Designing a nanobody against a probable chorismate pyruvate-lyase

The target is a probable chorismate pyruvate-lyase from Gammaproteobacteria, or possibly one domain of it. The site combines a helical stretch near its N-terminus with nearby loops and its C-terminal tail.

Target sequence: MSFHFCTRIRNQSWVNLNPVPRNVNSVELRHWLLDEGSLTKRLKSLGRFSVEIINTGYGRPFLSEARVLGISTRQQVYIREVRLCVNGEALVKARSIIPRSTLTGPERQLLKLNSKPLGEYLFNHRCMHLGPIEVKQGQVDSSSLWGRRRVFSINRKPVLVSEFFLPAIQNHCE

Starting nanobody sequence: QVQLQESGGGLVQAGGSLRLSCAASGSLPSSYYAGWYRQAPGKQREFVAISSKRHSVYAGSVKGRFTISRDNAKNTVYLQMNSLEPEDTAVYYCNVKQNKQEYWGQGTQVTVSA

Backbone model:
Amino acid sequence: MSFHFCTRIRNQSWVNLNPVPRNVNSVELRHWLLDEGSLTKRLKSLGRFSVEIINTGYGRPFLSEARVLGISTRQQVYIREVRLCVNGEALVKARSIIPRSTLTGPERQLLKLNSKPLGEYLFNHRCMHLGPIEVKQGQVDSSSLWGRRRVFSINRKPVLVSEFFLPAIQNHCE
Amino acid sequence: QVQLQESGGGLVQAGGSLRLSCAASGSLPSSYYAGWYRQAPGKQREFVAISSKRHSVYAGSVKGRFTISRDNAKNTVYLQMNSLEPEDTAVYYCNVKQNKQEYWGQGTQVTVSA
């Protein structure tokens, strides 16, 4: 079962998080979007954390993903889509885009994550941030989801991580 | 049912510091968001800082200079403002949100002179 992102531009593009878009109307959601700490660590603080794999495999990036990674949309990337869950409730949908050139040397371990969180892997490997956090509101049917993304560098090789906050996130205050 | 009262605003020279306080009347739960917002003349209200129990986030323009904190024994939320710049001149509002209830203070003026 795949998560269908309606994250293509309709009425909003990816924009810099600073300043926070005015139509982020929830204090809770603003707090989640702006938290530059480990998302995995924060989710673990709320209860029993788990990762539900939606889709993994090679494919082609969306146009906006290829652009921010500086690659062609025809270039194969490894795609990882998961739900990040607390006490069995999905709070975040995450989509990671890993160019094949990143999956060399030690970084081949990214193919073996299974149900281990990517964010924890990136933290343990002292990854650098490449560029600002960007945010976007995507629409799925009559619901809107706010997401954020950032390019990370591990051993000078990029990984794009996008995280969309599901409605239930707004019920959680640590 | 929660009432918020800000204090600590005033006039300060650029480079100076101020500490804003927001005293809450009534009982605050163990879990809530507290925040500070500001509105300069002719501009829309903008986010400054939000804290949960364990984490705080800041607007980029104030990060590293401002610190939000809490004293639960006093039911008070603070904003420590250091290295103030004229662009920080605004009315500052305290905000508390628990569940779906959101409370605002009346605001306190901060003026930073060159």
């Amino acid at each position: 079962m795949s998560f269908h992102f309606c994250t293509r531009i309709r009425n909003q593009s990816w924009v810099n998080l600073n300043p926070v878009p005015r139509n982020v109307n929830s204090v809770e959601l603003r707090h989640w979007l702006l938290d530059e700490g480990s998302l995995t660590k924060r989710l673990k603080s709320l209860g029993r954390f788990s990762v539900e794999i939606i889709n993994t495999g090679y494919g082609r990036p969306f146009l906006s993903e290829a652009r921010v990674l500086g690659i062609s949309t025809r270039q194969q990337v490894y795609i990882r889509e998961v739900r990040l869950c607390v006490n069995g409730e999905a709070l975040v949908k995450a989509r990671s885009i890993i160019p094949r050139s990143t999956l060399t040397g030690p970084e081949r371990q990214l193919l073996k994550l299974n149900s281990k969180p990517l964010g924890e892997y990136l933290f343990n490997h002292r990854c650098m941030h490449l560029g600002p956090i960007e945010v976007k509101q995507g629409q799925v049917d009559s619901s809107s989801l706010w997401g954020r993304r950032r390019v990370f560098s591990i051993n000078r090789k990029p990984v794009l991580v996008s995280e969309f906050f599901l409605p239930a996130i707004q019920n959680h205050c640590e | 049912q929660v009432q918020l009262q800000e204090s600590g605003g005033g006039l300060v020279q650029a480079g100076g510091s101020l500490r804003l306080s927001c005293a809450a009347s009534g009982s605050l739960p163990s879990s809530y968001y507290a925040g500070w917002y500001r509105q300069a003349p002719g501009k829309q209200r903008e986010f400054v800082a939000i804290s949960s129990k364990r984490h705080s986030v800041y607007a980029g323009s104030v990060k590293g200079r401002f610190t939000i904190s809490r004293d639960n024994a006093k039911n008070t939320v603070y904003l420590q403002m250091n290295s103030l710049e004229p662009e920080d001149t605004a009315v500052y509002y305290c905000n508390v949100k628990q569940n779906k209830q959101e409370y605002w203070g009346q605001g306190t003026q901060v003026t930073v002179s060159a």

Numbering is sequential along each chain, without an antibody scheme. All structures and effects come from comparing predicted complexes, and none is measured.

The target presents helical Val27, Glu28, Arg30, His31 and Leu34, with Asp35 in the adjoining loop and Cys173 and Glu174 in the tail. The nanobody meets them with its framework and its three variable loops, CDR1 to CDR3. Replacements always belong to the nanobody, and each variant is compared with its parent, the best design so far.

His55 in CDR2 touches target Arg42 and Glu174, and its backbone hydrogen-bonds to target His31. What does His55Leu do?

Result: Computed binding goes down sharply, and the model finds no reliable binding position. A purely hydrophobic side chain probably suits these charged neighbours poorly.

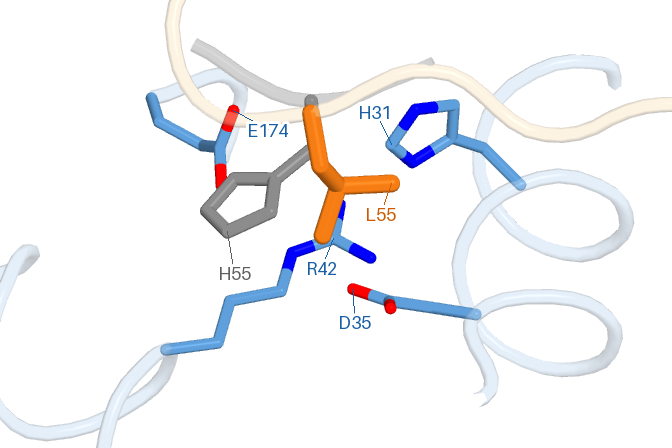
His55Leu on the parent's pose near target His31, Asp35, Arg42 and Glu174, with the old side chain gray, the new one orange and target residues blue. The close-ups each come from a single predicted structure, whose polar contacts are dashed; the description keeps to bonds found in a majority of the models.

Tyr32 in CDR1 grazes target Cys173, while Ser52 in CDR2 rests against target Glu174. How does Tyr32Trp/Ser52Gln fare?

Result: Predicted affinity decreases, and the placement becomes uncertain. Both side chains grow and may crowd the target's tail, but their effects cannot be separated.

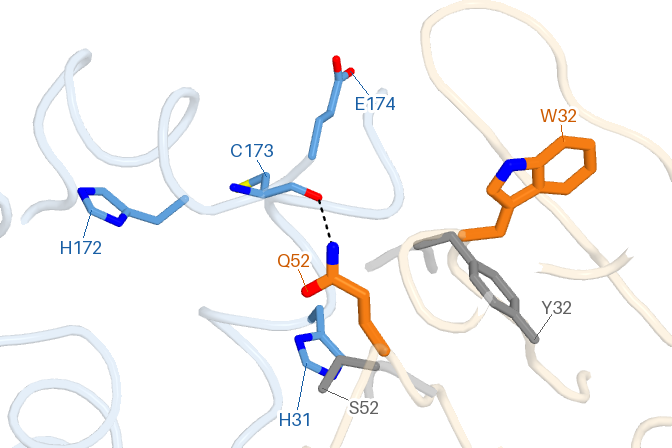
Tyr32Trp/Ser52Gln beside target His31, His172, Cys173 and Glu174.

Back at His55, next to target His31, Arg42 and Glu174, what happens with His55Ser?

Result: The replacement is predicted to stabilize the complex, and this variant becomes the parent. Ser55 keeps the backbone hydrogen bond to target His31 and adds another bond to that residue. Nanobody Phe47, Ser52 and Arg54 gain contacts with target Val20, His31 and Arg42, respectively. A small polar group seems to let the loop settle closer, while offering a hydrogen bond that leucine cannot.

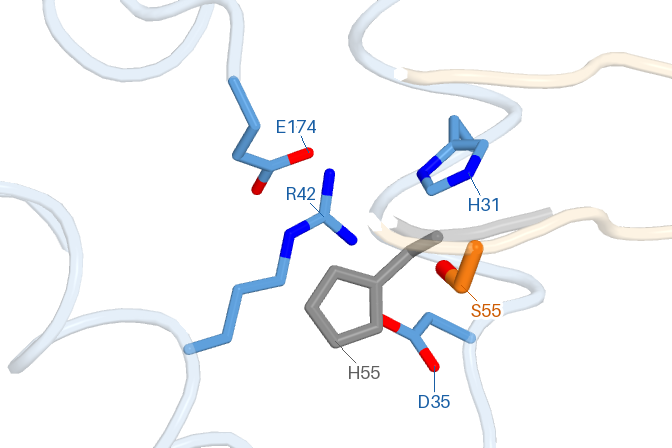
His55Ser with target His31, Asp35, Arg42 and Glu174.

Ile50 in CDR2 lies against Val27, Arg30 and His31 on the target's helix. What is the effect of Ile50Phe?

Result: Predicted affinity decreases steeply, with no dependable arrangement of the two proteins. The rigid ring may lack room as this parent sits against the helix.

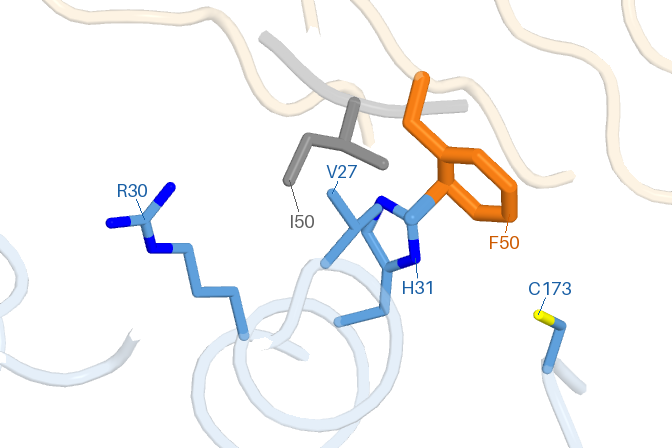
Ile50Phe near target Val27, Arg30, His31 and Cys173.

Tyr58 in CDR2 only brushes target Leu34. What follows from Tyr58Val?

Result: Computed binding goes down a long way, and the docking is unresolved. So faint a contact does not explain the loss, though the tyrosine may support the nanobody's own structure.

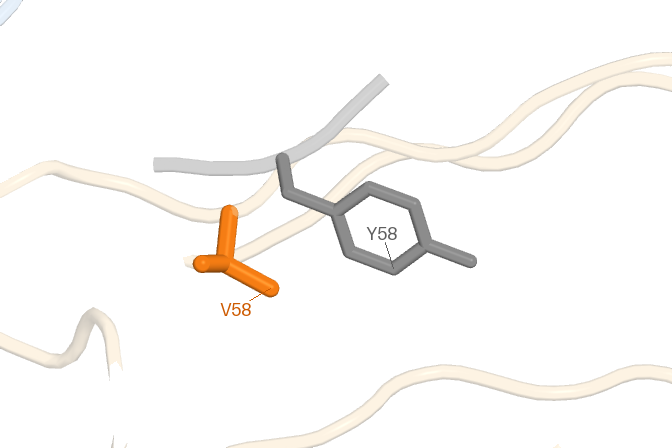
Tyr58Val, with no target residue close enough to be drawn.

Tyr33 in CDR1 spans target Val27, Glu28, His31 and Cys173, whereas Ser56 in CDR2 just reaches target His31. How does Tyr33Val/Ser56Glu compare?

Result: The pair is predicted to destabilize the complex severely, leaving no trustworthy binding geometry. Valine probably cannot cover the same surface as the ring, and glutamate adds negative charge near an already acidic site. Either could be responsible.

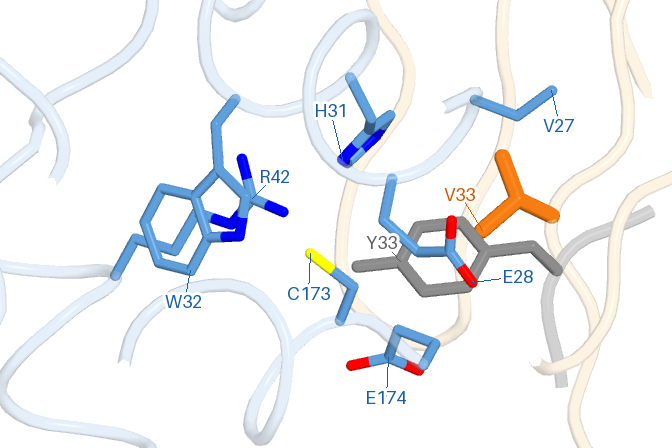
Tyr33Val among target Val27, Glu28, His31, Cys173 and Glu174.

Val57 in CDR2 nestles against target His31, Leu34 and Asp35. What does Val57Thr bring?

Result: There is a large decrease in predicted affinity, and the nanobody cannot be placed with confidence. Threonine has nearly the shape of valine, so the likely cost is putting a hydroxyl where a methyl group suits the surface around target Leu34.

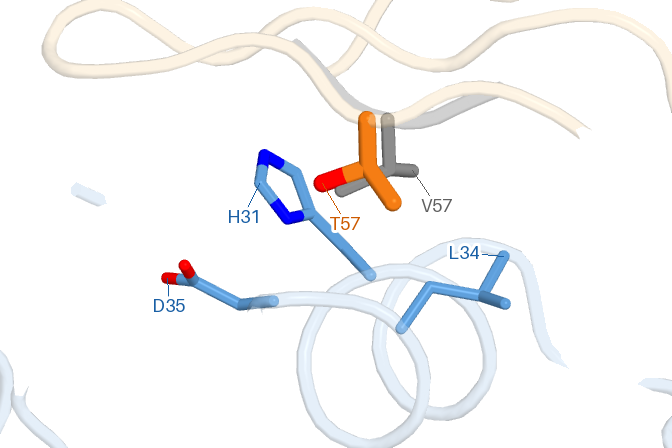
Val57Thr facing target His31, Leu34 and Asp35.

Ser52 now hydrogen-bonds to target His31 and Glu174, and its CDR2 neighbour Lys53 touches that same glutamate. What comes of Ser52Tyr/Lys53Ser?

Result: Computed binding goes down heavily, and no clear binding mode emerges. Tyrosine may be too large for the serine's niche, and losing lysine removes a positive charge near the acidic tail. The variant does not distinguish these causes.

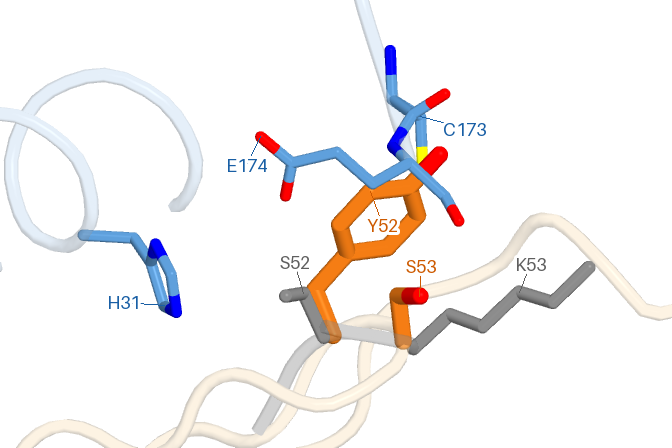
Ser52Tyr/Lys53Ser on the parent's pose, with target His31, Cys173 and Glu174.

Arg54 in CDR2 contacts target Arg42 and Glu174, while Val57 meets target His31, Leu34 and Asp35. How does the complex respond to Arg54His/Val57His?

Result: Predicted affinity decreases greatly, and the orientation is left in doubt. A polar ring may fit the valine's place badly, although the loss of arginine's reach and charge could also contribute.

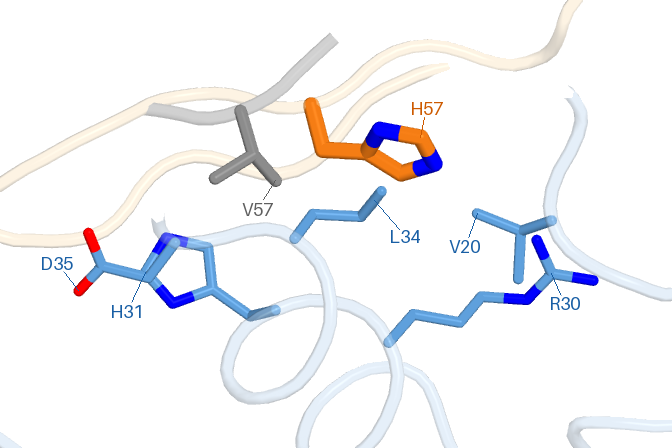
Val57His near target Arg30, His31, Leu34 and Asp35.

Tyr33 still lies across target Val27, Glu28, His31 and Cys173. What does Tyr33Gln do on its own?

Result: It is predicted to destabilize the complex strongly, with no convincing docked structure. Glutamine can form hydrogen bonds, but it probably cannot substitute for the broad, flat face of an aromatic ring.

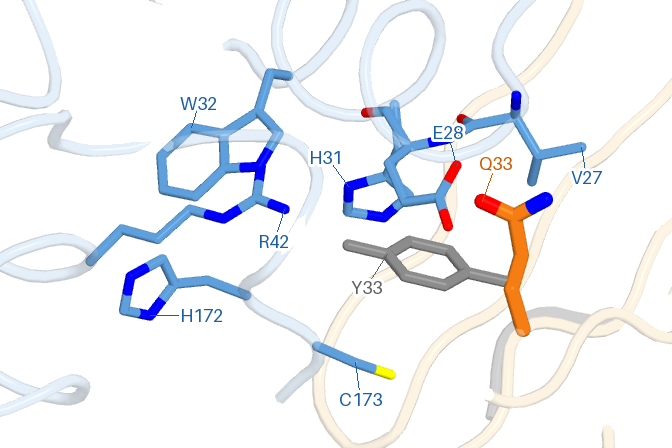
Tyr33Gln on the parent's pose, near target Val27, Glu28, His31 and Cys173.

Arg54 lies by target Arg42 and Glu174. Lys97 in CDR3 touches target Val27 and forms a salt bridge with target Glu28. What happens with Arg54Lys/Lys97Tyr?

Result: Computed binding goes up, and both replacements pass into the new parent. Lys54 keeps contact with target Glu174 but leaves Arg42, and Tyr97 lies against target Val27 and Glu28 without the salt bridge.

The nanobody also shifts. Its Tyr33 moves off target Cys173 and hydrogen-bonds to the backbone of Glu174, its Gln44 trades target Arg22 for Pro19, and its Phe47 backbone bonds to target Asn18. The ring's coverage of the helix, or relief from two neighbouring arginines, may explain the gain, but neither replacement can be credited alone.

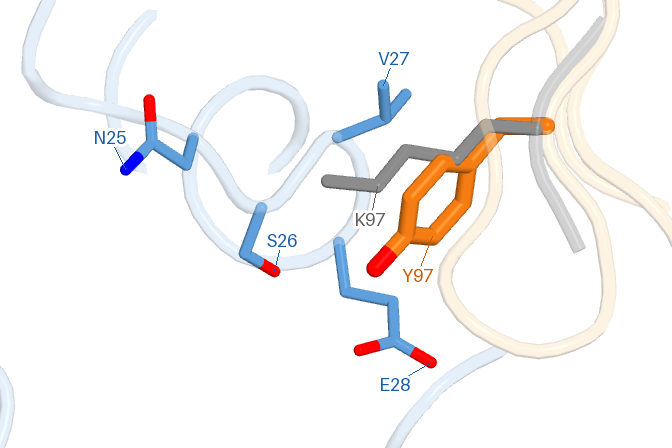
Lys97Tyr, with the parent laid onto the new pose, beside target Asn25, Ser26, Val27 and Glu28.

In this parent, Ser52 touches target His31 and hydrogen-bonds to target Glu174. What is the effect of Ser52Gly?

Result: Predicted affinity decreases sharply, and the model cannot settle on a placement. Glycine lacks the hydroxyl and may loosen the loop, so small size alone seems insufficient here.

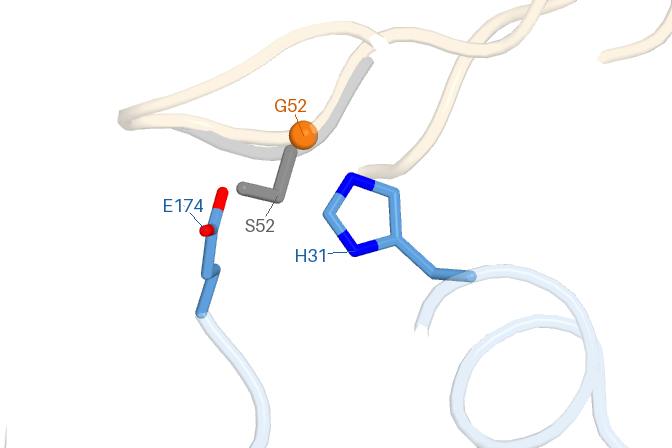
Ser52Gly with target His31 and Glu174.

Val57 remains against target His31, Leu34 and Asp35, and Tyr97 covers target Val27 and Glu28. How does Val57Leu/Tyr97Lys fare?

Result: Computed binding goes down markedly, without a reliable model of the interface. Leucine may overfill the valine's space, but restoring lysine also undoes part of the previous gain, so the cause is ambiguous.

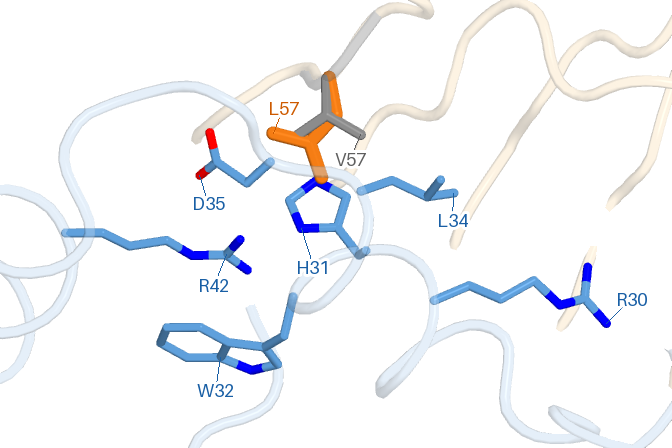
Val57Leu on the parent's pose, near target Arg30, His31, Leu34 and Asp35.

Tyr33 now links target Val27, Glu28 and His31 to the backbone of target Glu174. What does Tyr33Asn do?

Result: The replacement is predicted to destabilize the complex. Asn33 only skims target His31 and Glu174, and nanobody Phe47, Ser52 and Lys54 lose contacts too. Nanobody Glu46 reaches target Pro19, and Tyr97 gains contact with target His31 and a hydrogen bond to Glu28, but these do not compensate. Asparagine appears too short to bridge helix and tail.

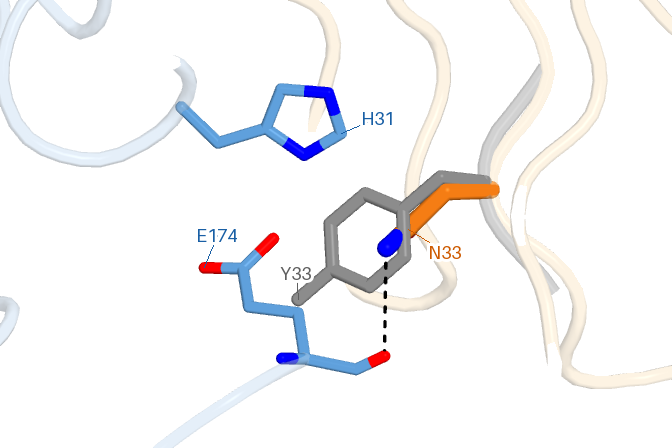
Tyr33Asn, with the parent laid onto the new pose, beside target His31 and Glu174.

Ser52 sits between target His31 and its hydrogen-bond partner, target Glu174. What follows from Ser52Lys?

Result: Predicted affinity decreases by a wide margin. Lys52 makes only glancing contact with target His31 and Cys173, and forms no salt bridge to Glu174. Nanobody Tyr33 and Lys54 also lose their links to that glutamate, although Ser55 and Tyr97 gain hydrogen bonds to target His31 and Glu28, respectively. Despite its complementary charge, the long side chain probably displaces the tail.

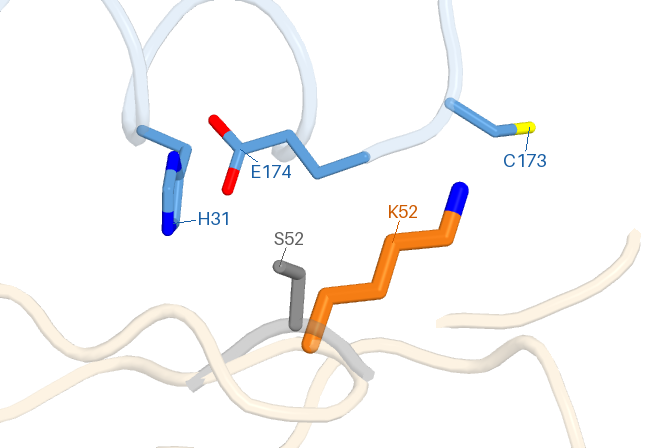
Ser52Lys near target His31, Cys173 and Glu174.

Ile50 now touches target Val27 and His31. What does Ile50Phe do in the parent carrying Lys54 and Tyr97?

Result: This time computed binding goes up, and the replacement is kept. Phe50 rests against target His31 and Leu34, and Tyr97 gains a hydrogen bond to target Glu28. Nanobody Tyr33 gives up target Val27 and Glu28, and Phe47 loses some contact with target Asn18. The same replacement was strongly unfavorable before Arg54Lys/Lys97Tyr, so the shift that came with that pair plausibly makes room for the ring.

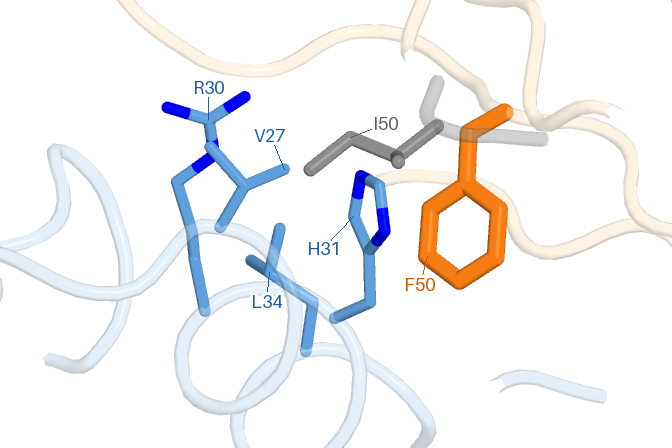
Ile50Phe with target Val27, Arg30, His31 and Leu34.

The best design overall is this last variant, Ile50Phe/Arg54Lys/His55Ser/Lys97Tyr. Its predicted affinity is far above that of the starting nanobody, and its interface is modelled with confidence.

Final nanobody sequence: QVQLQESGGGLVQAGGSLRLSCAASGSLPSSYYAGWYRQAPGKQREFVAFSSKKSSVYAGSVKGRFTISRDNAKNTVYLQMNSLEPEDTAVYYCNVYQNKQEYWGQGTQVTVSA

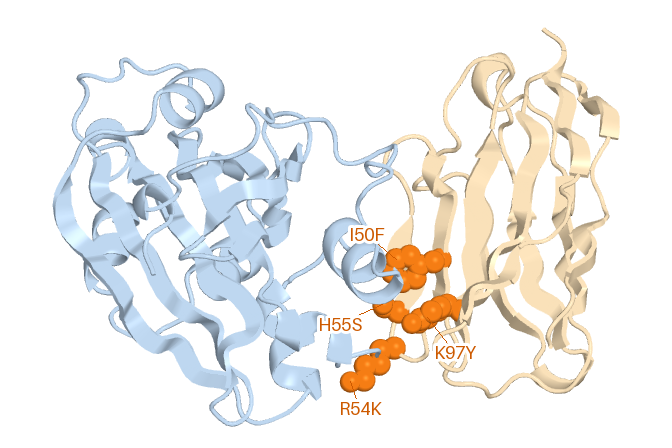
The final complex, with the target pale blue, the nanobody pale orange and the side chains that differ from the start as orange spheres.

For this target, the predictions favor aromatic coverage of the helix. Nanobody Tyr33 joins target His31 to the tail, Tyr97 covers target Val27 and Glu28, and Phe47 and Phe50 meet target Leu34. Phe50 is favored only alongside Lys54 and Tyr97. Polar partners complete the interface: nanobody Tyr37 and Asn95 hydrogen-bond to target Arg30, Glu102 forms a salt bridge with it, and Lys54 bonds to target Ser45. These Arg30 partners were never varied, so their individual importance is untested.

In CDR2, the predictions favor compact side chains: serine at 52 to bond with target Glu174, serine at 55, and valine at 57 beside target Asp35. They argue against shrinking Tyr33, enlarging Ser52 or removing its hydroxyl, putting leucine at 55, making position 57 polar, and exchanging Tyr58 for valine, even though that tyrosine hardly meets the target.